The target is the molybdopterin synthase sulfur carrier subunit from Thermoactinomycetaceae: MIRILCFAEIGEKLGNSISITAVENMTVSALRRELGRQYPECRELIETCMIAVNQEYAREETIIGTKDEVALIPPISGG

Our starting binder is an antibody Fv: VH: QVQLVQSGGGLVKPGGSLRLSCAASGFTISKYTMSWIRQAPGKGLEWVSDIEAYFGRTEYADFVKGRLTISRDNVKNSMYLHMNSLRVEDTAVYYCARITSYSSVWGQGTLVTVSA VL: EIVMTQSPGTLSLSPGETATLSCRASQMVNYTILAWYQQRRGQAPRLLIYGGSDLATDTPDRFRGSGSGTDFILTISRLEPEDFAVYYCQYSYDGRYTFGQGTKLEIK

Predicted starting complex, target first:
């Protein structure tokens, strides 16, 4: 399982902490896709979130393991 | 109403330069990774370059690195492909695209012809 | 460098039939980042399948992606006239994108 911290608007919609099943060689992009699949009502918001791995913003190809700290950080919303 | 409108193509001699433009409407361009993808006449799709959401980190295919430069203007909500030292092999329709993990939006394509 | 090789180059079928399009990677790839694109004649491409098997927005459920390792399949059931187009598989690795050369699905 990969634990994901959710901040601001995405935390309000998904909860402050969620988990997903890890797959072999899971990338940030694969994580984003799986989150959009499990939470289709939030798919667009998830796509615009920045993703941090171990407190650093990560590229879409970054590999994530079960011991990594992952965070979803939505963009500043208007208003 | 999400739309990408392209401009700036044309005919140019080898060694020449062009700037392709891609104007976004219906969304904020800086919130998404944006791509250039090209297609030579009668050939398949070939990825050219990306500019990432927010910080604007760029990536390039090996064949165009150093000659083509992607950039983004958040005020004009547009991105560009700055093309220099063009070769005949660069002749193609160039598409700008916003590709998310579940959908894609494409510009109409811009023809670049490099010919002596 | 990862090369994506598609087969067949051209597939001739009639509406109502089932198409099977293959995409082979030159080495083992992460299935969950493989995508398929459709390009109808005279149009820009569109994303069809992402994550190996998930339908993109507005993709009919007669489209199905599958595969593992180096071999990936796009299946199109009950072919409709609008399905006769060129199909590309696409893989991303190390911040780079690679398309296959395409399979043309044409009406018999």
């Amino acid at each position: 399982m990969i634990r994901i911290l959710c901040f601001a608007e995405i935390g309000e919609k998904l909860g402050n902490s969620i988990s997903i099943t890890a797959v072999e060689n899971m990338t940030v992009s694969a994580l984003r896709r799986e989150l959009g699949r499990q939470y289709p009502e939030c798919r667009e918001l998830i796509e615009t979130c920045m993703i941090a791995v171990n407190q650093e913003y990560a590229r879409e190809e970054t590999i994530i393991g079960t011991k990594d700290e992952v965070a979803l950080i939505p963009p500043i919303s208007g208003g | 109403q999400v739309q990408l409108v392209q401009s700036g193509g044309g005919l140019v001699k080898p060694g020449g330069s062009l700037r392709l433009s891609c104007a976004a409407s219906g969304f904020t361009i800086s919130k998404y990774t944006m791509s250039w993808i090209r297609q030579a006449p009668g050939k398949g799709l070939e990825w050219v370059s990306d500019i990432e959401a927010y910080f604007g980190r760029t990536e390039y295919a090996d064949f165009v690195k150093g000659r083509l430069t992607i950039s983004r203007d958040n005020v004009k909500n547009s991105m560009y492909l700055h093309m220099n030292s063009l070769r005949v092999e660069d002749t193609a329709v160039y598409y700008c695209a916003r590709i998310t993990s579940y959908s894609s939006v494409w510009g109409q394509g811009t023809l670049v012809t490099v010919s002596a | 460098e990862i090369v994506m090789t598609q087969s067949p180059g051209t597939l001739s079928l009639s509406p109502g039939e089932t198409a099977t399009l293959s995409c082979r990677a030159s080495q083992m790839v992460n299935y969950t980042i493989l995508a398929w694109y459709q390009q109808r004649r005279g149009q820009a491409p569109r994303l069809l399948i992402y994550g190996g098997s998930d339908l993109a927005t507005d993709t009919p459920d007669r489209f199905r992606g599958s595969g593992s390792g180096t071999d990936f399949i796009l299946t199109i059931s009950r072919l409709e006239p609008e399905d006769f187009a060129v199909y590309y598989c696409q893989y991303s690795y190390d911040g780079r994108y690679t398309f296959g050369q395409g399979t043309k699905l044409e009406i018999k």

The site runs from target helices carrying R33, R43, E47 and T48, across a nonpolar patch at M50 and P75, to loops carrying N25, Y57, R59 and E61. Antibody residues are marked HC or LC, for heavy or light chain, and numbered sequentially along each chain; unmarked residues are the target's. Every structure and binding outcome here comes from prediction, with nothing measured. Each step modifies the best design so far, which we call the template.

We begin with LC N30Y/G51N, in CDR-L1 and CDR-L2, and computed binding goes down. In the template, LC N30 hydrogen-bonds to the backbone of N25, while LC G51 just grazes R33. Both changes add bulk, but the variant cannot be placed reliably on the target, so we cannot blame either one.

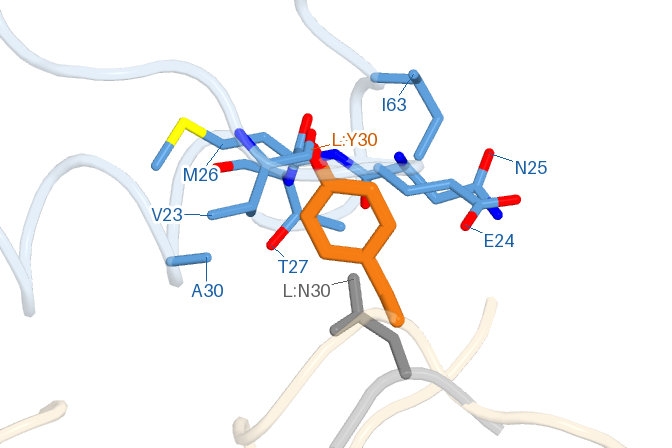
LC N30Y overlaid on the template's pose near N25 and T27, with the old side chain gray, the new one orange and target residues blue. Dashes in these pictures mark polar contacts in a single prediction; only those that persist from model to model count as bonds in the text.

Next comes HC Y54R, in CDR-H2, which the calculation disfavors. The tyrosine lies against T48, M50 and P75 and hydrogen-bonds to the T48 backbone. Arginine trades that ring for a flexible, charged chain. With no dependable pose for this variant, contacts cannot explain the loss.

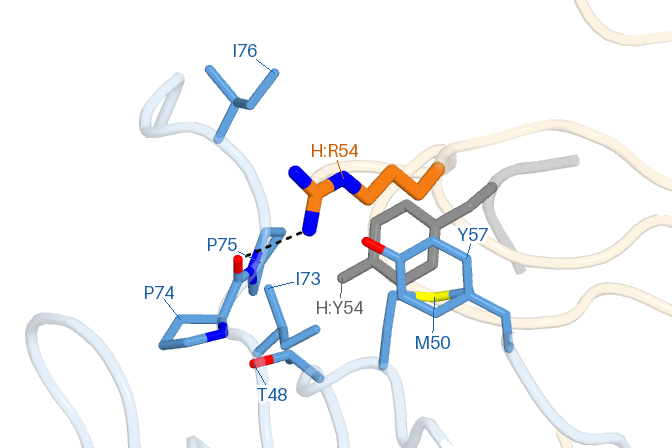
HC Y54R beside T48, M50 and P75.

With HC F55L/Y102P, the modelled interaction gets weaker. Two rings disappear together: HC F55 in CDR-H2, which rests on Y57, and HC Y102 in CDR-H3, which meets R43 and E47. Proline also restricts the loop's backbone. Any of this could matter, and the new contacts are uncertain.

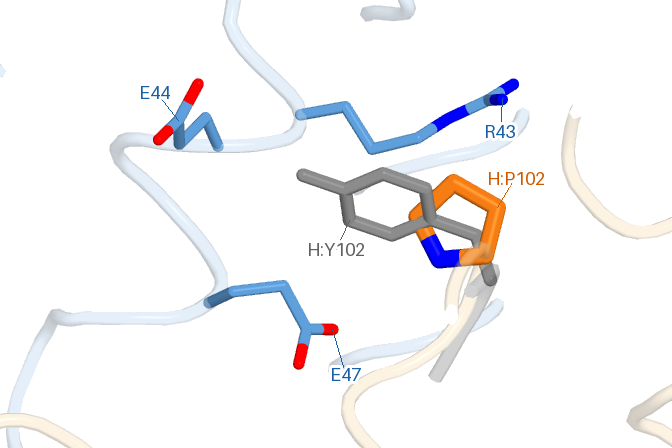
HC Y102P overlaid on the template's pose near R43, E44 and E47.

The single change HC F55I is predicted to destabilize the complex. Isoleucine is still hydrophobic, but it is branched where phenylalanine is flat. No clear binding geometry emerges, so it is only an inference that Y57 prefers an aromatic partner.

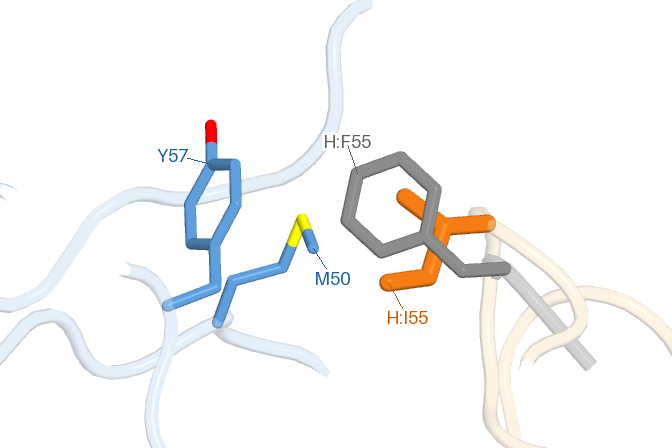
HC F55I beside M50 and Y57.

In CDR-L2 we try LC D54W, and computed binding falls. The aspartate only brushes R37, though opposite charges can attract without close contact. Losing that attraction or making room for a large indole might be costly; the variant has no trustworthy pose to tell us.

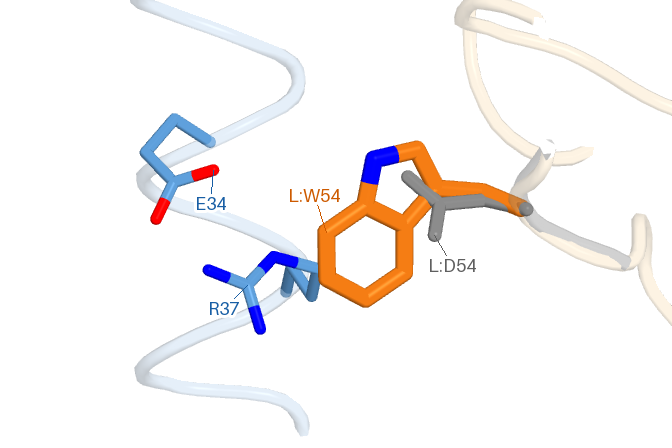
LC D54W overlaid on the template's pose near E34 and R37.

HC Y54F is disfavored by the calculation. This change keeps the ring and removes just the hydroxyl, the group able to bond to the T48 backbone. The new arrangement is unresolved, but the result suggests that a hydrogen-bond donor is useful beside the nonpolar patch.

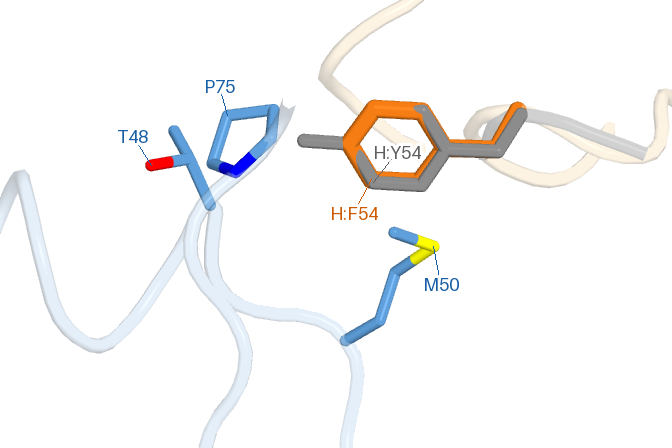
HC Y54F beside T48, M50 and P75.

Further along CDR-H2, HC R57I weakens the modelled interaction. The arginine lies against R59, putting two positive charges close together. Relieving that repulsion sounds helpful, but arginines can also stack, and the shorter isoleucine may give up that packing. Its placement is too uncertain to check.

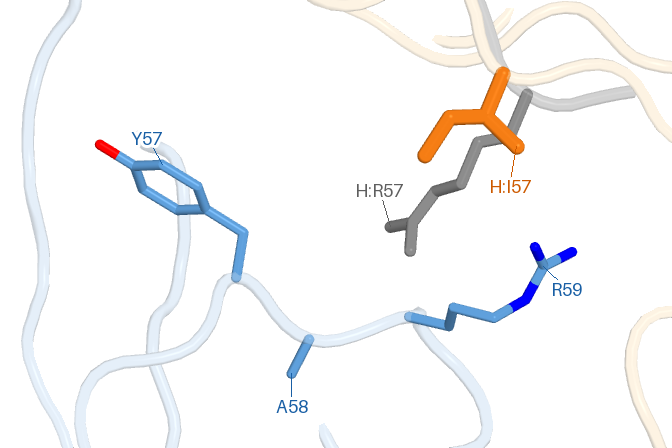
HC R57I beside Y57, A58 and R59.

Now take the framework change LC Y50Q. Computed binding goes up sharply, and this becomes the template. The tyrosine pressed against R33, whereas glutamine hardly reaches it. Around it, the contacts reorganize: HC Y102 leaves E47 to lie against R33 and hydrogen-bond to its backbone, LC D54 also meets R33, and HC S101 stops packing there. The bulky framework ring may have been keeping the loops from a better fit around this arginine.

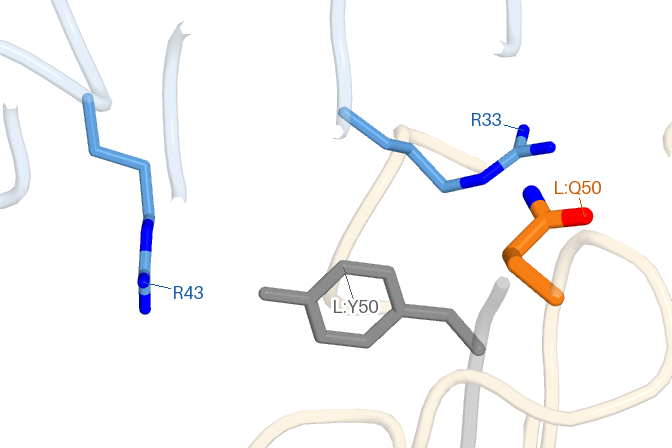
LC Y50Q beside R33 and R43.

HC K31L/Y54R is predicted to stabilize the complex, and both changes are carried forward. In CDR-H1, HC L31 covers T48 and P75 as the lysine did, but brings no charge to that largely nonpolar surface. HC R54 keeps contact with M50 and P75, while its hydrogen bond goes to the backbone of I73 instead of T48. The same arginine was disfavored alone, so either its partner change or the new template may make the difference.

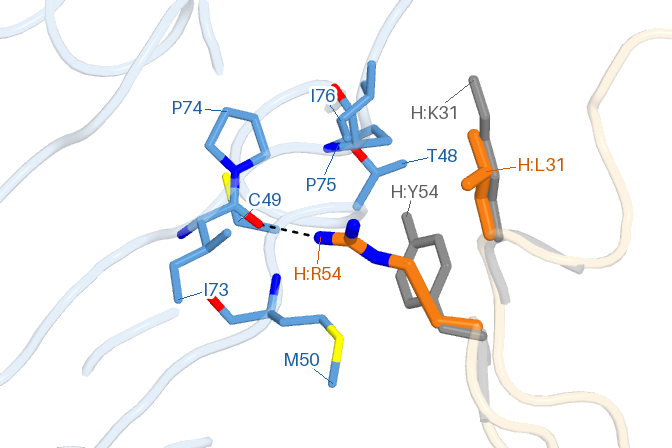
HC K31L/Y54R beside T48, M50, I73 and P75.

With HC L31K/F55N, computed binding drops steeply. The template has HC L31 on T48 and P75, and HC F55 on M50 and Y57. Making both polar plausibly strips away hydrophobic packing, although we have no reliable new pose and cannot divide the loss between them.

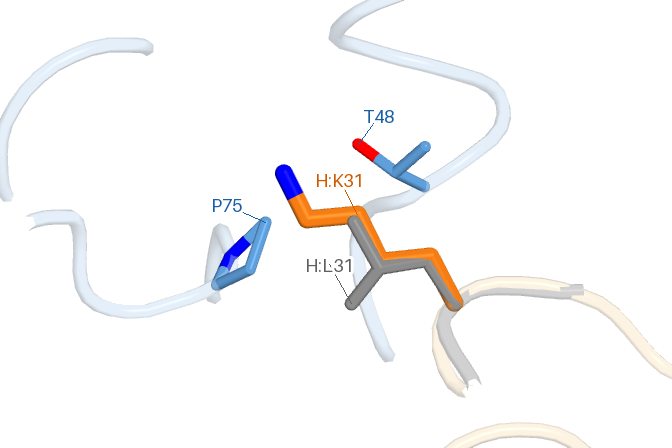
HC L31K overlaid on the template's pose near T48 and P75.

Back in CDR-L1, LC I33E strengthens the modelled interaction and joins the template. Isoleucine only skimmed T27, S29, E60 and E61, all polar residues. Glutamate settles against T27 and hydrogen-bonds to T27 and S29, whose hydroxyls suit a carboxylate. Meanwhile HC Y102 regains packing on R33, lost when the previous template formed, and adds contact with G36 and a bond to the R37 backbone. Hydrogen bonds from HC R54 to I73 and from LC G95 to E61 disappear, so the net gain may extend beyond the changed residue.

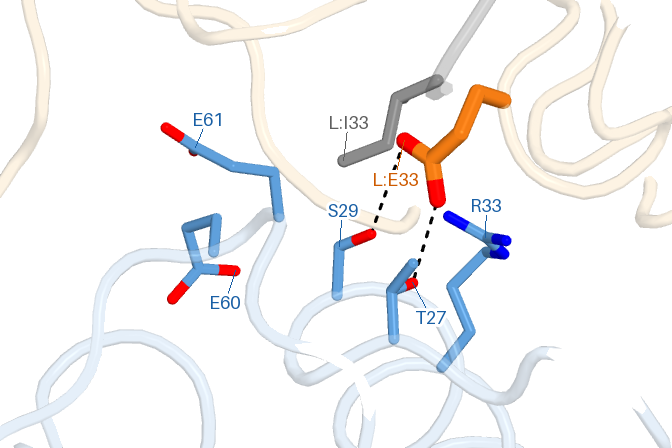
LC I33E beside T27, S29, R33, E60 and E61.

The reversal LC Q50Y is strongly disfavored by the calculation. Tyrosine again leans on R33, and HC Y102 shifts back toward E47, losing its packing on R33 and G36 and its bond to the R33 backbone. A new salt bridge from LC E33 to R33 does not compensate. This supports the idea that the two tyrosines compete for the same part of the target.

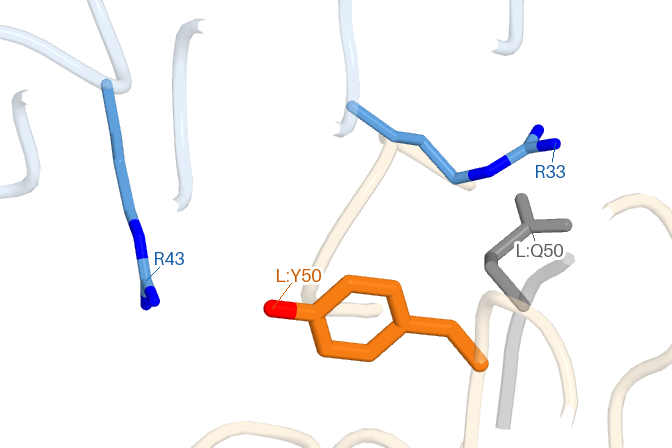
LC Q50Y beside R33 and R43.

Another reversal, HC R54Y, leaves computed binding about level, so the template keeps arginine. Here both side chains bond to the T48 backbone and touch M50; arginine also reaches P75, while tyrosine lies against T48 and C49. Their equivalence hints that HC L31 drove the earlier paired gain, though that change is never tested alone.

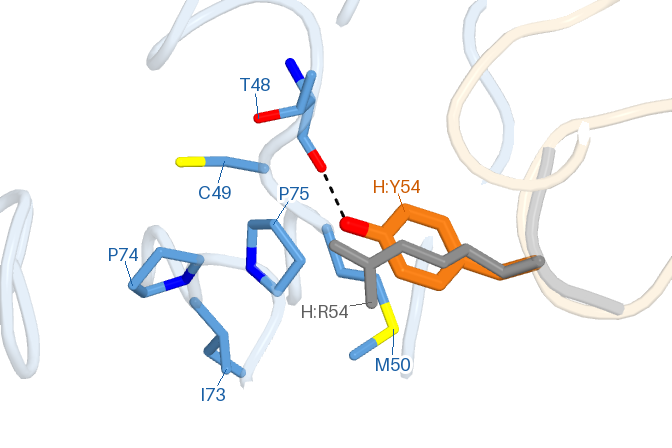
HC R54Y beside T48, C49, M50 and P75.

In CDR-H3, HC S101Y/Y102W is predicted to destabilize the complex. HC S101 holds E47 through both side-chain and backbone hydrogen bonds, and tyrosine loses these while still touching R33. HC W102 lies on G36, R37 and R43 without the old bonds to the target backbone. New contacts to E44 from HC Y32 and HC R98 come with losses at P75, Y57 and N25. The enlarged loop seems to disturb the wider interface.

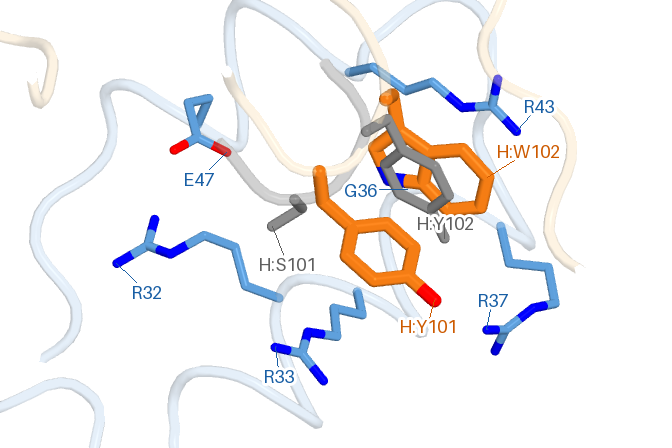
HC S101Y/Y102W beside R33, G36, R37, R43 and E47.

LC N30L/G51I makes little difference to the modelled interaction, and the template stays. Leucine replaces the hydrogen bond to N25 with packing, while isoleucine finds no consistent contact where glycine grazed R33. That arginine also swaps its salt bridge from LC D54 to LC E33, so gains and losses may roughly cancel.

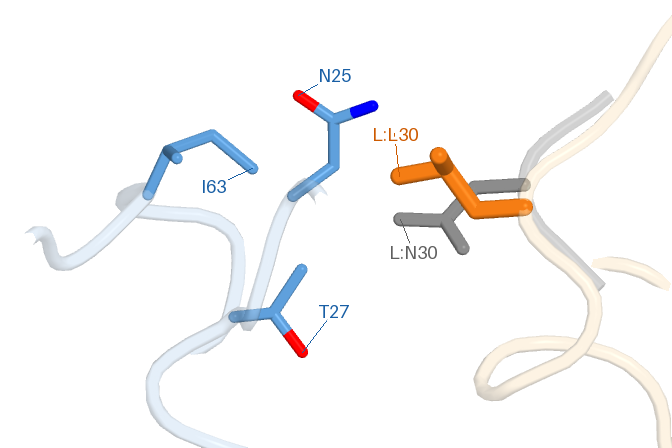
LC N30L beside N25, T27 and I63.

For LC E33N, computed binding is essentially unchanged, and we keep glutamate. Asparagine lacks the hydrogen bonds to T27 and S29 and scarcely reaches T27. Those bonds therefore look dispensable, and the earlier benefit may have come from replacing isoleucine with something polar.

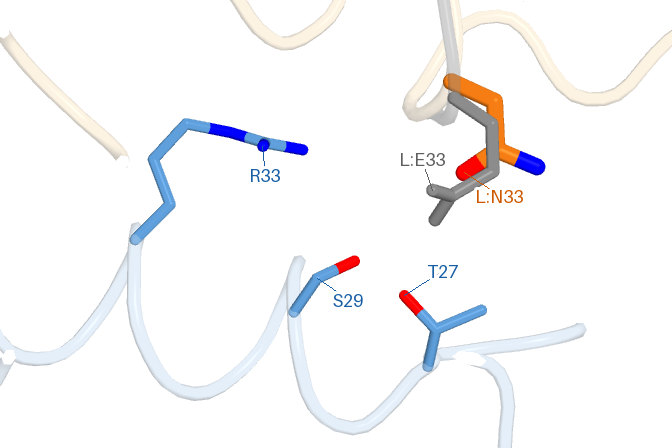
LC E33N beside T27, S29 and R33.

HC Y102W by itself is neither favored nor disfavored by the calculation, so tyrosine stays. Tryptophan gives up the bonds to the R33 and R37 backbones but spreads across R33, G36, R37 and R43, and HC Y32 gains contact with E47. Broader packing may offset the lost bonds. This points to HC S101Y, alone or through crowding with tryptophan, as the trouble in the earlier pair.

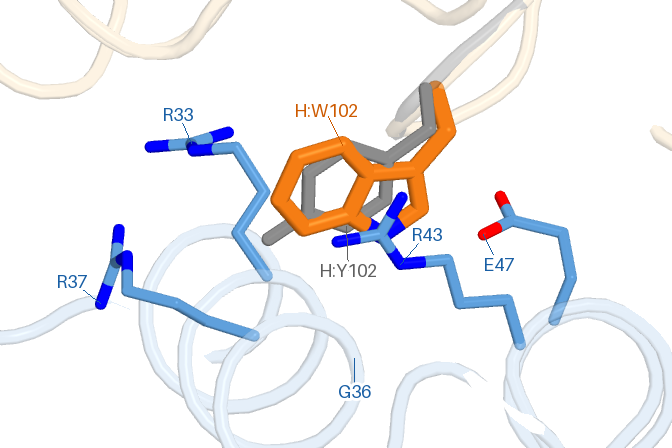
HC Y102W beside R33, G36, R37 and R43.

With LC N30Y/D94N, the modelled interaction holds steady, and neither change is kept. Tyrosine rests on N25 in place of the hydrogen bond. In CDR-L3, asparagine removes a negative charge near E61 and makes only a glancing contact. Easing that repulsion brings no net benefit in this pairing.

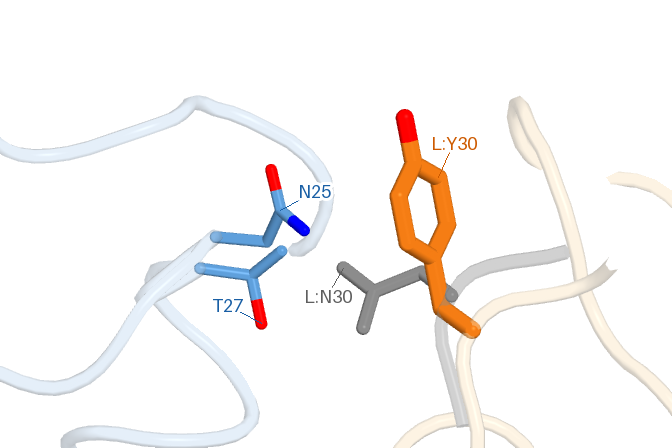
LC N30Y beside N25 and T27.

The best design overall carries HC K31L/Y54R and LC I33E/Y50Q. Its predicted binding is far stronger than the starting antibody's, and its interface is modelled with confidence.

Here is its sequence: VH: QVQLVQSGGGLVKPGGSLRLSCAASGFTISLYTMSWIRQAPGKGLEWVSDIEARFGRTEYADFVKGRLTISRDNVKNSMYLHMNSLRVEDTAVYYCARITSYSSVWGQGTLVTVSA VL: EIVMTQSPGTLSLSPGETATLSCRASQMVNYTELAWYQQRRGQAPRLLIQGGSDLATDTPDRFRGSGSGTDFILTISRLEPEDFAVYYCQYSYDGRYTFGQGTKLEIK

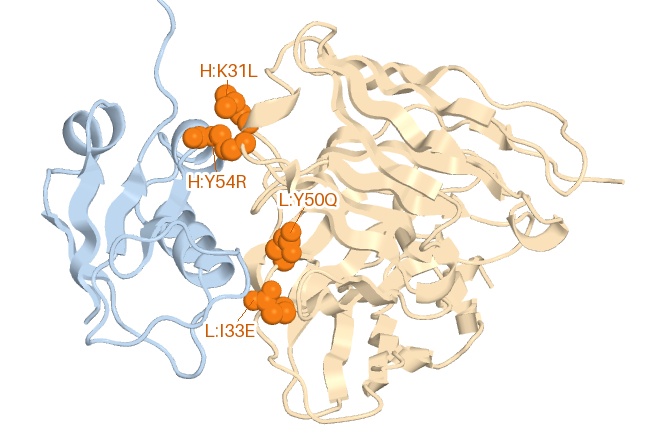
The whole final complex, with the target pale blue, the binder pale orange and the side chains that differ from the start as orange spheres.

So what does this target want? Most clearly, the predictions favor room around R33. Glutamine at LC 50 appears to let an aromatic residue at HC 102, tyrosine or tryptophan, lie along R33, G36 and R43, while the acidic LC D54 pairs with R33 and R37. They also favor a small hydrogen-bonding serine at HC 101, facing E47, and a polar residue at LC 33, near T27 and S29.

Across the nonpolar patch, the favored design has leucine at HC 31 and phenylalanine at HC 55. HC 54 seems to need both packing and a hydrogen-bond donor, which arginine and tyrosine supply about equally well in the final background. LC 30 appears tolerant there too.

The predictions argue against tyrosine at LC 50, tryptophan at LC 54, bulky residues at both HC 101 and HC 102, and loss of the HC 55 ring. They also caution against removing a residue just because it sits near a like charge: HC R57 stays beside R59 and, in the final model, forms a salt bridge with E61.